User: An aspartate in a target loop sits among several other acidic residues at this site. The target is a Knr4/Smi1-like domain-containing protein from Kribbella, possibly just one domain of it, and the binder is an antibody Fv.

Target: MERSVEESWNLITGWLEQHLPAAHQALEPPASPAAVEAVREAVGRPLPPDLLAWLNLSDGIKQATVFGNLLPPFYSPLACEHMLSRYRMMRHVYADMPAEDADKPAGSYSFVWLDSFVPLAASGTDVDLFVDLRDGDLHGCIDELDATEGSSGPLWPSTAVMLSQVADAFVLGKPIEQVYRSGDTDEYLPCVEDGRLSWQPPADRCL

Starting binder: VH: DVQLQESGPSLVKPSQTLSLTCSVTGDFLSMYSGSWIRKFPGNRLEYMGYVKRFRTTKYNPSLKSRISITRDTSKNQYYLDLNSVTTEDTATYYCANGPSGYWGQGTLVTVSA VL: DIVLTQSPATLSVTPGNSVSLSCRASQSVRIFKHWYQQKSHESPRLLIKFAVFLLSGIPSRFSGSGSGTDFTLSINSVETEDFGMYFCQQLYQKILTFGGGTKLEIK

This is the structural model for those sequences.
Amino acid sequence: MERSVEESWNLITGWLEQHLPAAHQALEPPASPAAVEAVREAVGRPLPPDLLAWLNLSDGIKQATVFGNLLPPFYSPLACEHMLSRYRMMRHVYADMPAEDADKPAGSYSFVWLDSFVPLAASGTDVDLFVDLRDGDLHGCIDELDATEGSSGPLWPSTAVMLSQVADAFVLGKPIEQVYRSGDTDEYLPCVEDGRLSWQPPADRCL
Amino acid sequence: DVQLQESGPSLVKPSQTLSLTCSVTGDFLSMYSGSWIRKFPGNRLEYMGYVKRFRTTKYNPSLKSRISITRDTSKNQYYLDLNSVTTEDTATYYCANGPSGYWGQGTLVTVSA
Amino acid sequence: DIVLTQSPATLSVTPGNSVSLSCRASQSVRIFKHWYQQKSHESPRLLIKFAVFLLSGIPSRFSGSGSGTDFTLSINSVETEDFGMYFCQQLYQKILTFGGGTKLEIK
Repeated sequence: MERSVEESWNLITGWLEQHLPAAHQALEPPASPAAVEAVREAVGRPLPPDLLAWLNLSDGIKQATVFGNLLPPFYSPLACEHMLSRYRMMRHVYADMPAEDADKPAGSYSFVWLDSFVPLAASGTDVDLFVDLRDGDLHGCIDELDATEGSSGPLWPSTAVMLSQVADAFVLGKPIEQVYRSGDTDEYLPCVEDGRLSWQPPADRCL
Repeated sequence: DVQLQESGPSLVKPSQTLSLTCSVTGDFLSMYSGSWIRKFPGNRLEYMGYVKRFRTTKYNPSLKSRISITRDTSKNQYYLDLNSVTTEDTATYYCANGPSGYWGQGTLVTVSA
Repeated sequence: DIVLTQSPATLSVTPGNSVSLSCRASQSVRIFKHWYQQKSHESPRLLIKFAVFLLSGIPSRFSGSGSGTDFTLSINSVETEDFGMYFCQQLYQKILTFGGGTKLEIK
């Protein structure tokens, strides 16, 4: 059932070419090796192979006002230069706070942006997606951190699974289900409004 | 990008409930968080509270017995209900899409007999 | 509640001069401090997040400093469009609070 990152990306870009040609044209070329290495060096840890595979296909989204939000519910992937600047900002903001959860397994709660959190995507509000590089079965999982509430996921076990679910939502119309640490759940399907990609609950789908 | 607009009555009598609506338009950004802030005559700002997804709310303790903040994601709207108003509740009321987000233009509400 | 005390309440300045606006917290908020500008007949806009991080599109003449209890917003070479109200806000506690504001006005 699990696709490679490249397989998922091909389905995603094919769907965008057919249904959202302006968003397709706004896709970035692959990240340069130097840009990827700058992020790896700042984080000080190997980046997961599936994240690297994705960055080798496309360097985030720089034109979010044209594209919209590739990832549910409201996230736009960061290019490497913005991953790096975001990492440095977050590490500065939390620099003098205790890192009490640094030794806990990946996917565990944290209020603090730990040095093991790689920024992945931004929103228009105070919550960001990150890749959790702590040890454990969920090493490389995708979670979100809210500036006032801390983390609420994990949302996906990996970048590869996240992209496979986005591809399924586009191609098969299969809702993406998110289950939070609280036990609450959300479902999302893609929506096109004014030529831009967004995500809505199935009952509110705009097309 | 996100645009917010407050709407509701500009005049409310003492002891009544002040009810305001915040409509979110412009950007496809999901309704993650909505806040209400008010500015009193004399320029003092008071953060009233917020609602986030999962209906999580936080209210200013000075208002907690009188305030309700809710949302309807199908309409892209947030709501403020402030019960038992007095003339001291006269203020310009703003909504915002989170603690550090964009603010609406504000709506002046006068409480007088 | 964390009380934020802004000083001075009013600051008169000739354009071209530099100014500093103070915000003092009644207890530490670490760097969980934002600065807002509100011009006449406009909604507040965020200038600086987390004491020191200038938002994109805000002129580089603005800067922030401080941590803990004492915070400063500096404007190097004030321009005519800078006049208005400046508010500090803390977001360390669950309920956010604002300072009383500083009015920056032309001398």

How do the two meet?

Expert: All structures and binding effects here are predicted by computation, and none is measured. Numbering runs sequentially along each chain, without an antibody scheme. Residues marked VH or VL are the binder's, and the rest are the target's.

That aspartate is Asp126, hydrogen-bonded to VH Ser100. VH also meets acidic Glu144, Asp146 and Glu149 and hydrophobic Phe74. VL covers a helical patch of Met89, His92 and Val93, plus the loop carrying Asp96 and Met97. Each round is compared with the template, the best design so far.

User: What does VH K58S do in the first round?

Expert: Predicted binding is about the same, so the template stays. VH Lys58, in CDR-H2, only grazes Glu149, and serine makes no lasting contact. VL Lys94 gains a salt bridge to Glu149, which may offset the removed charge.

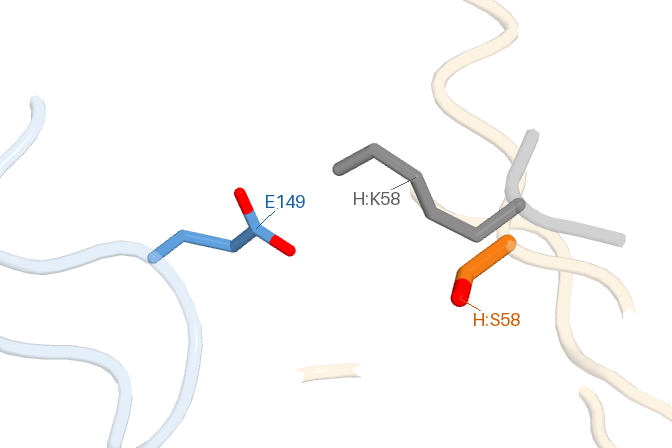
VH K58S beside Glu149, with the old side chain gray, the new one orange and target residues blue. The close-ups each come from a single predicted structure, whose polar contacts are dashed; some don't hold up in repeat predictions, and the text doesn't count them.

User: What about VH D27W/S33T/P99Y?

Expert: This variant is predicted to bind more tightly and becomes the template. In CDR-H1, VH Asp27 only brushes Arg196, whereas tryptophan lies against Ala64, Thr65, Gly68 and Arg196 and makes a backbone hydrogen bond to Asn69. Neither residue at VH 33 holds a target contact.

In CDR-H3, tyrosine turns proline's faint contacts with Asp126 and Thr148 into packing and hydrogen bonds, using its backbone for Asp126. The pose also shifts, and VH Phe28 loses its contacts. This round alone cannot assign credit among the changes.

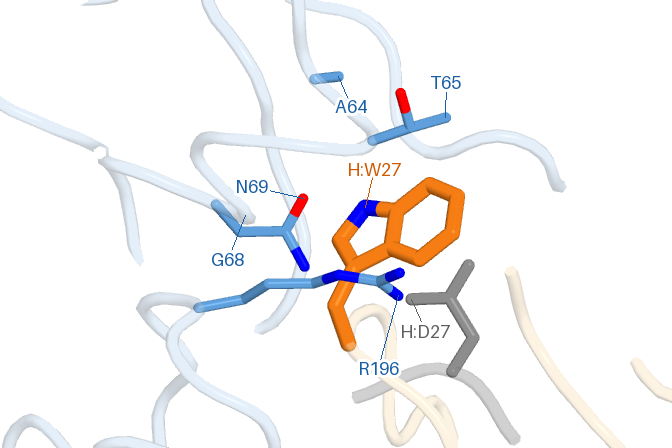
VH D27W with Ala64, Thr65, Gly68, Asn69 and Arg196.

User: And VH Y102S?

Expert: The prediction hardly moves, and the change is dropped. VH Tyr102 in CDR-H3 rests on Gly124, while serine loses that contact, suggesting it contributes little.

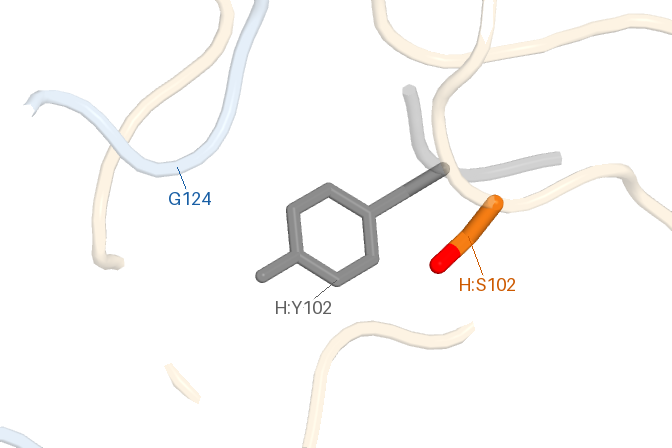
VH Y102S near Gly124.

User: How does VH S30M/Y50R/G98R fare?

Expert: It is predicted to bind much more weakly and is set aside. In the template, VH Ser30 skims Phe74 and Thr125, VH Tyr50 hydrogen-bonds to Glu149, and VH Gly98 lightly touches Asp126. The variant has no reliable pose. Arginines might seem suited to these acids, but larger side chains could crowd the interface, and no single change can be blamed.

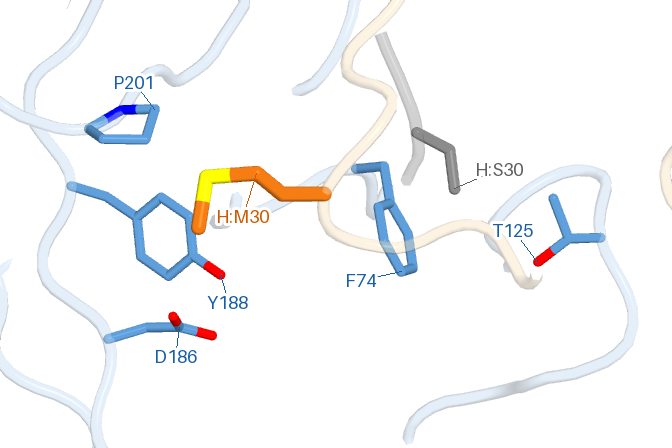
VH S30M laid onto the template's pose, with Phe74, Thr125, Asp186, Tyr188 and Pro201.

User: What happens with VH K52S?

Expert: Tighter binding is predicted, and serine enters the template. VH Lys52 in CDR-H2 forms a salt bridge with Asp146 and touches Glu149, and serine does neither. However, VH Tyr32 trades packing on Asp146 for packing on Thr125 and Asp126, plus a hydrogen bond to the Asp126 backbone. VH Tyr99 loses its bond to Thr148. The shorter side chain may let VH Tyr32 settle against the loop, outweighing the lost salt bridge.

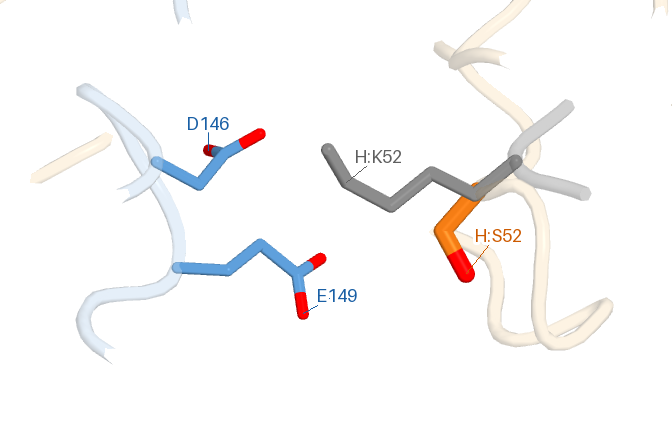
VH K52S with Asp146 and Glu149.

User: Next, VH F54R?

Expert: The variant is predicted to bind more weakly, so phenylalanine stays. This CDR-H2 ring packs against Ser152, Tyr180 and Asp184. Arginine adds salt bridges to Glu144 and Glu149 and a hydrogen bond to Ser152, but leaves Asp184, while VH Tyr32 loses its packing on Asp126. Exposed salt bridges compete with water and may not repay the lost ring packing.

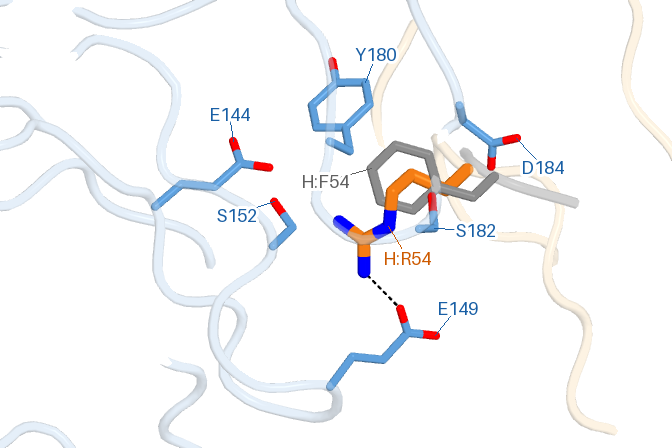
VH F54R among Glu144, Glu149, Ser152, Tyr180, Ser182 and Asp184.

User: What does VL F50I do?

Expert: Predicted binding becomes far weaker, and the template stands. VL Phe50 in CDR-L2 sits against Val93, and with isoleucine no dependable pose emerges. Both are hydrophobic, so the ring's reach and flat shape probably matter.

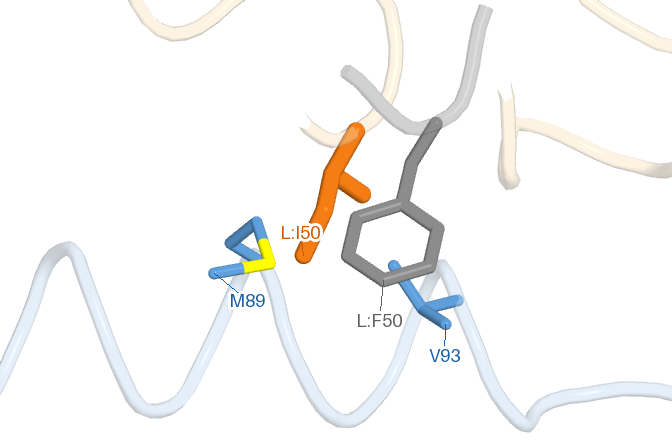
VL F50I beside Met89 and Val93.

User: And VL R30N?

Expert: It is predicted to bind more weakly and is not kept. VL Arg30 in CDR-L1 hydrogen-bonds to the Asp96 backbone and lies along Asp96 and Met97. Asparagine only grazes these and the nearby helix, apparently too short to do either job.

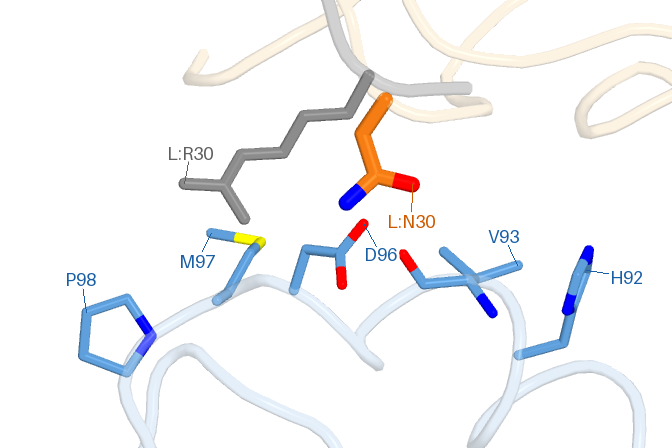
VL R30N with His92, Val93, Asp96, Met97 and Pro98.

User: What about VH Y99N?

Expert: Much weaker binding is predicted, so tyrosine remains. In this template it spans Asp126, Asp146 and Thr148, hydrogen-bonding to both aspartates. Asparagine contacts only Asp126, and VH Tyr32 loses its Phe74 contact and its bond to the Asp126 backbone. The large ring seems to span the site and support its neighbor.

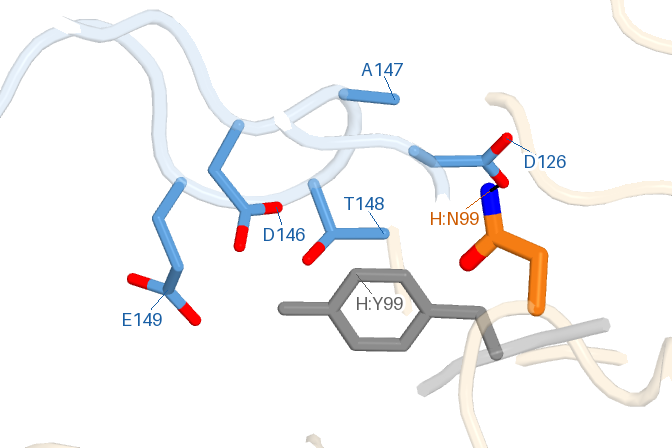
VH Y99N with Asp126, Asp146, Ala147, Thr148 and Glu149.

User: How about VH R53E together with VL F32I/F53Y?

Expert: The combination is predicted to bind far more weakly and is discarded. In the template, VH Arg53 pairs with Glu144, VL Phe32 packs on Val93, Tyr94 and Met97, and VL Phe53 covers Met89 and His92. The variant's pose is too uncertain to read. Glutamate facing Glu144 could be repelled, but either VL change could also be responsible.

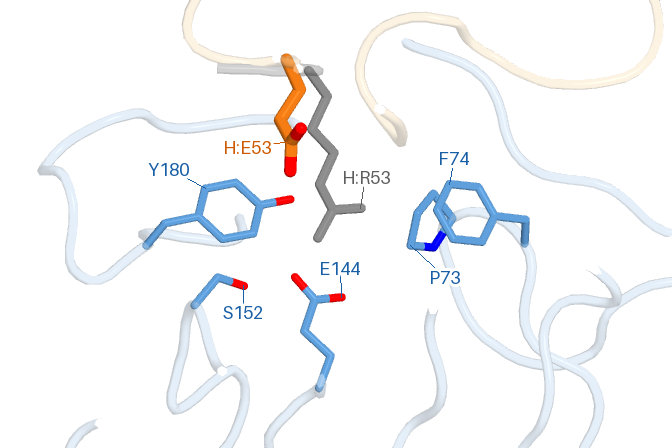
VH R53E laid onto the template's pose, with Pro73, Phe74, Glu144, Ser152 and Tyr180.

User: What does VL F53V do?

Expert: This change also greatly weakens predicted binding, leaving the template as it is. Valine at this CDR-L2 position keeps Met89 but loses His92. Across the interface, VH Tyr32 loses its hold on Asp126, so the ring may help seat the whole Fv.

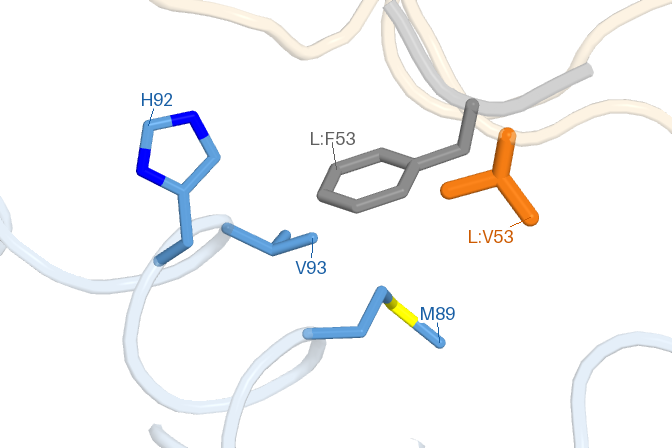
VL F53V against Met89, His92 and Val93.

User: And VL I31R?

Expert: The variant is predicted to bind more tightly and is the new template. VL Ile31 in CDR-L1 packs on His92 and Val93. Arginine keeps both contacts and adds a hydrogen bond to the His92 backbone and a salt bridge to Asp96. Its long stem likely stands in for isoleucine while its charged tip reaches new partners.

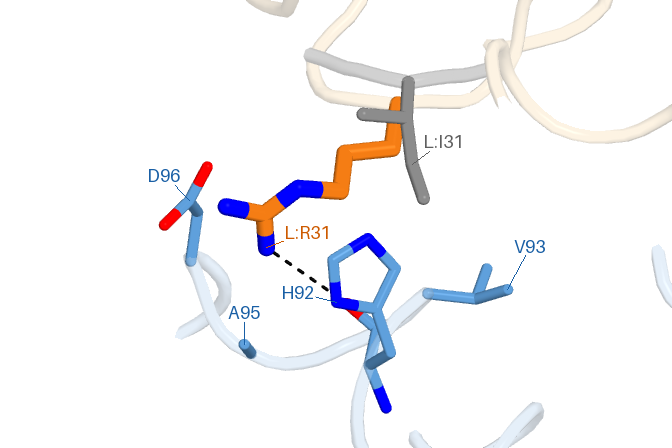
VL I31R with His92, Val93, Ala95 and Asp96.

User: What happens with VL L91S?

Expert: Predicted binding weakens, so leucine is retained. Neither side chain at this CDR-L3 position makes lasting target contact, so direct contacts do not explain the result. VH Tyr32 and VH Tyr99 both lose hydrogen bonds to Asp146, and VH Leu29 leaves Phe74, hinting that VL Leu91 supports the binding loops.

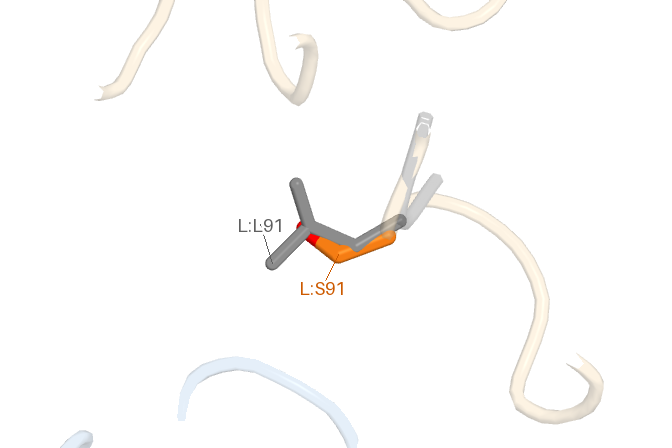
VL L91S, with no target residue close enough to draw.

User: What about VH Y32F?

Expert: It is predicted to bind much more weakly and is rejected. The CDR-H1 tyrosine packs against Phe74, Thr125, Asp126, Val127 and Asp146, hydrogen-bonding to Asp146 and the Asp126 backbone. Phenylalanine lacks only the hydroxyl, yet holds none of these contacts. That hydroxyl appears to anchor the ring.

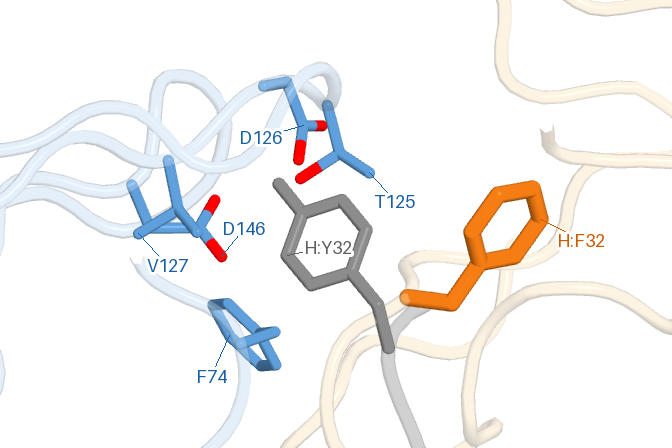
VH Y32F with Phe74, Thr125, Asp126, Val127 and Asp146.

User: And VH W27D, restoring the starting residue?

Expert: Predicted binding is essentially unchanged, and the template keeps tryptophan. Its packing on Gly68, Asn69 and Arg196 gives way to a salt bridge with Arg196. Either seems to serve, which, alongside VH Y99N, points to VH Tyr99 as the likelier source of the second round's gain, though VH Thr33 is never tested alone.

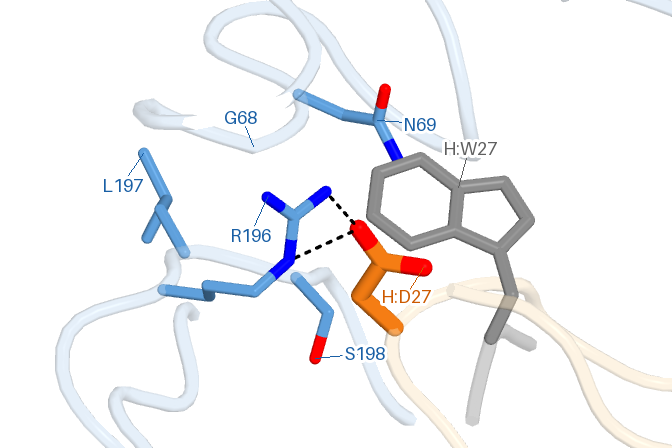
VH W27D with Gly68, Asn69, Arg196, Leu197 and Ser198.

User: What does VL Y92F do?

Expert: There is little difference in predicted binding, so tyrosine stays. Both rings at this CDR-L3 position rest on Met97, and the hydroxyl appears dispensable here.

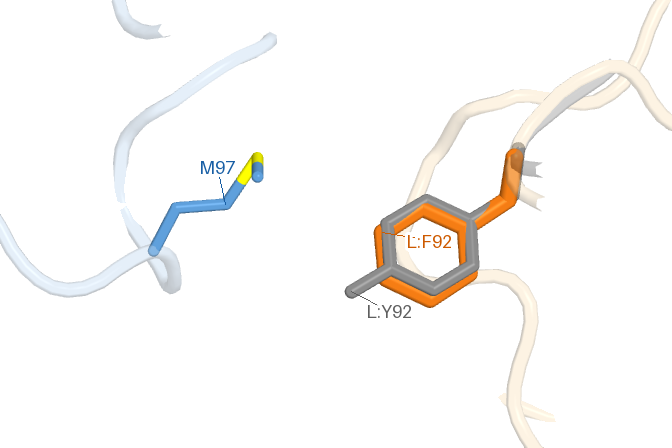
VL Y92F beside Met97.

User: Which design is best overall?

Expert: The one carrying VH D27W/S33T/K52S/P99Y and VL I31R. It is predicted to bind much more tightly than the start, with a confidently modelled interface.

Final binder: VH: DVQLQESGPSLVKPSQTLSLTCSVTGWFLSMYTGSWIRKFPGNRLEYMGYVSRFRTTKYNPSLKSRISITRDTSKNQYYLDLNSVTTEDTATYYCANGYSGYWGQGTLVTVSA VL: DIVLTQSPATLSVTPGNSVSLSCRASQSVRRFKHWYQQKSHESPRLLIKFAVFLLSGIPSRFSGSGSGTDFTLSINSVETEDFGMYFCQQLYQKILTFGGGTKLEIK

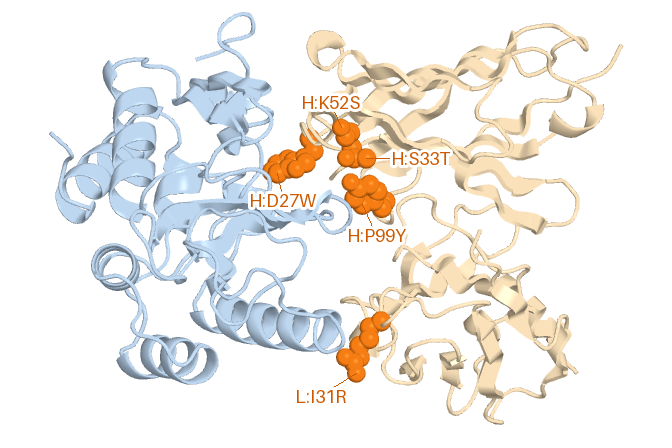
The final complex, with the target pale blue, the binder pale orange and side chains that differ from the start as orange spheres.

User: What does this target want from a binder?

Expert: Around Asp126 and Asp146, the predictions favor tyrosines at VH 32 and VH 99, which both pack and hydrogen-bond, with serine preferred to lysine at VH 52. They favor phenylalanine at VH 54 against Tyr180, and at VL 50 and VL 53 against the helical patch. Arginines at VL 30 and VL 31 suit Asp96 and nearby backbone, while leucine at VL 91 seems to help indirectly. VH 27, VH 58, VH 102 and VL 92 tolerate the alternatives tried.

The predictions argue against shrinking the central rings, removing the VH Tyr32 hydroxyl, or adding positive charge merely because the site is acidic. Added charge fares best where the side chain also preserves the packing already there.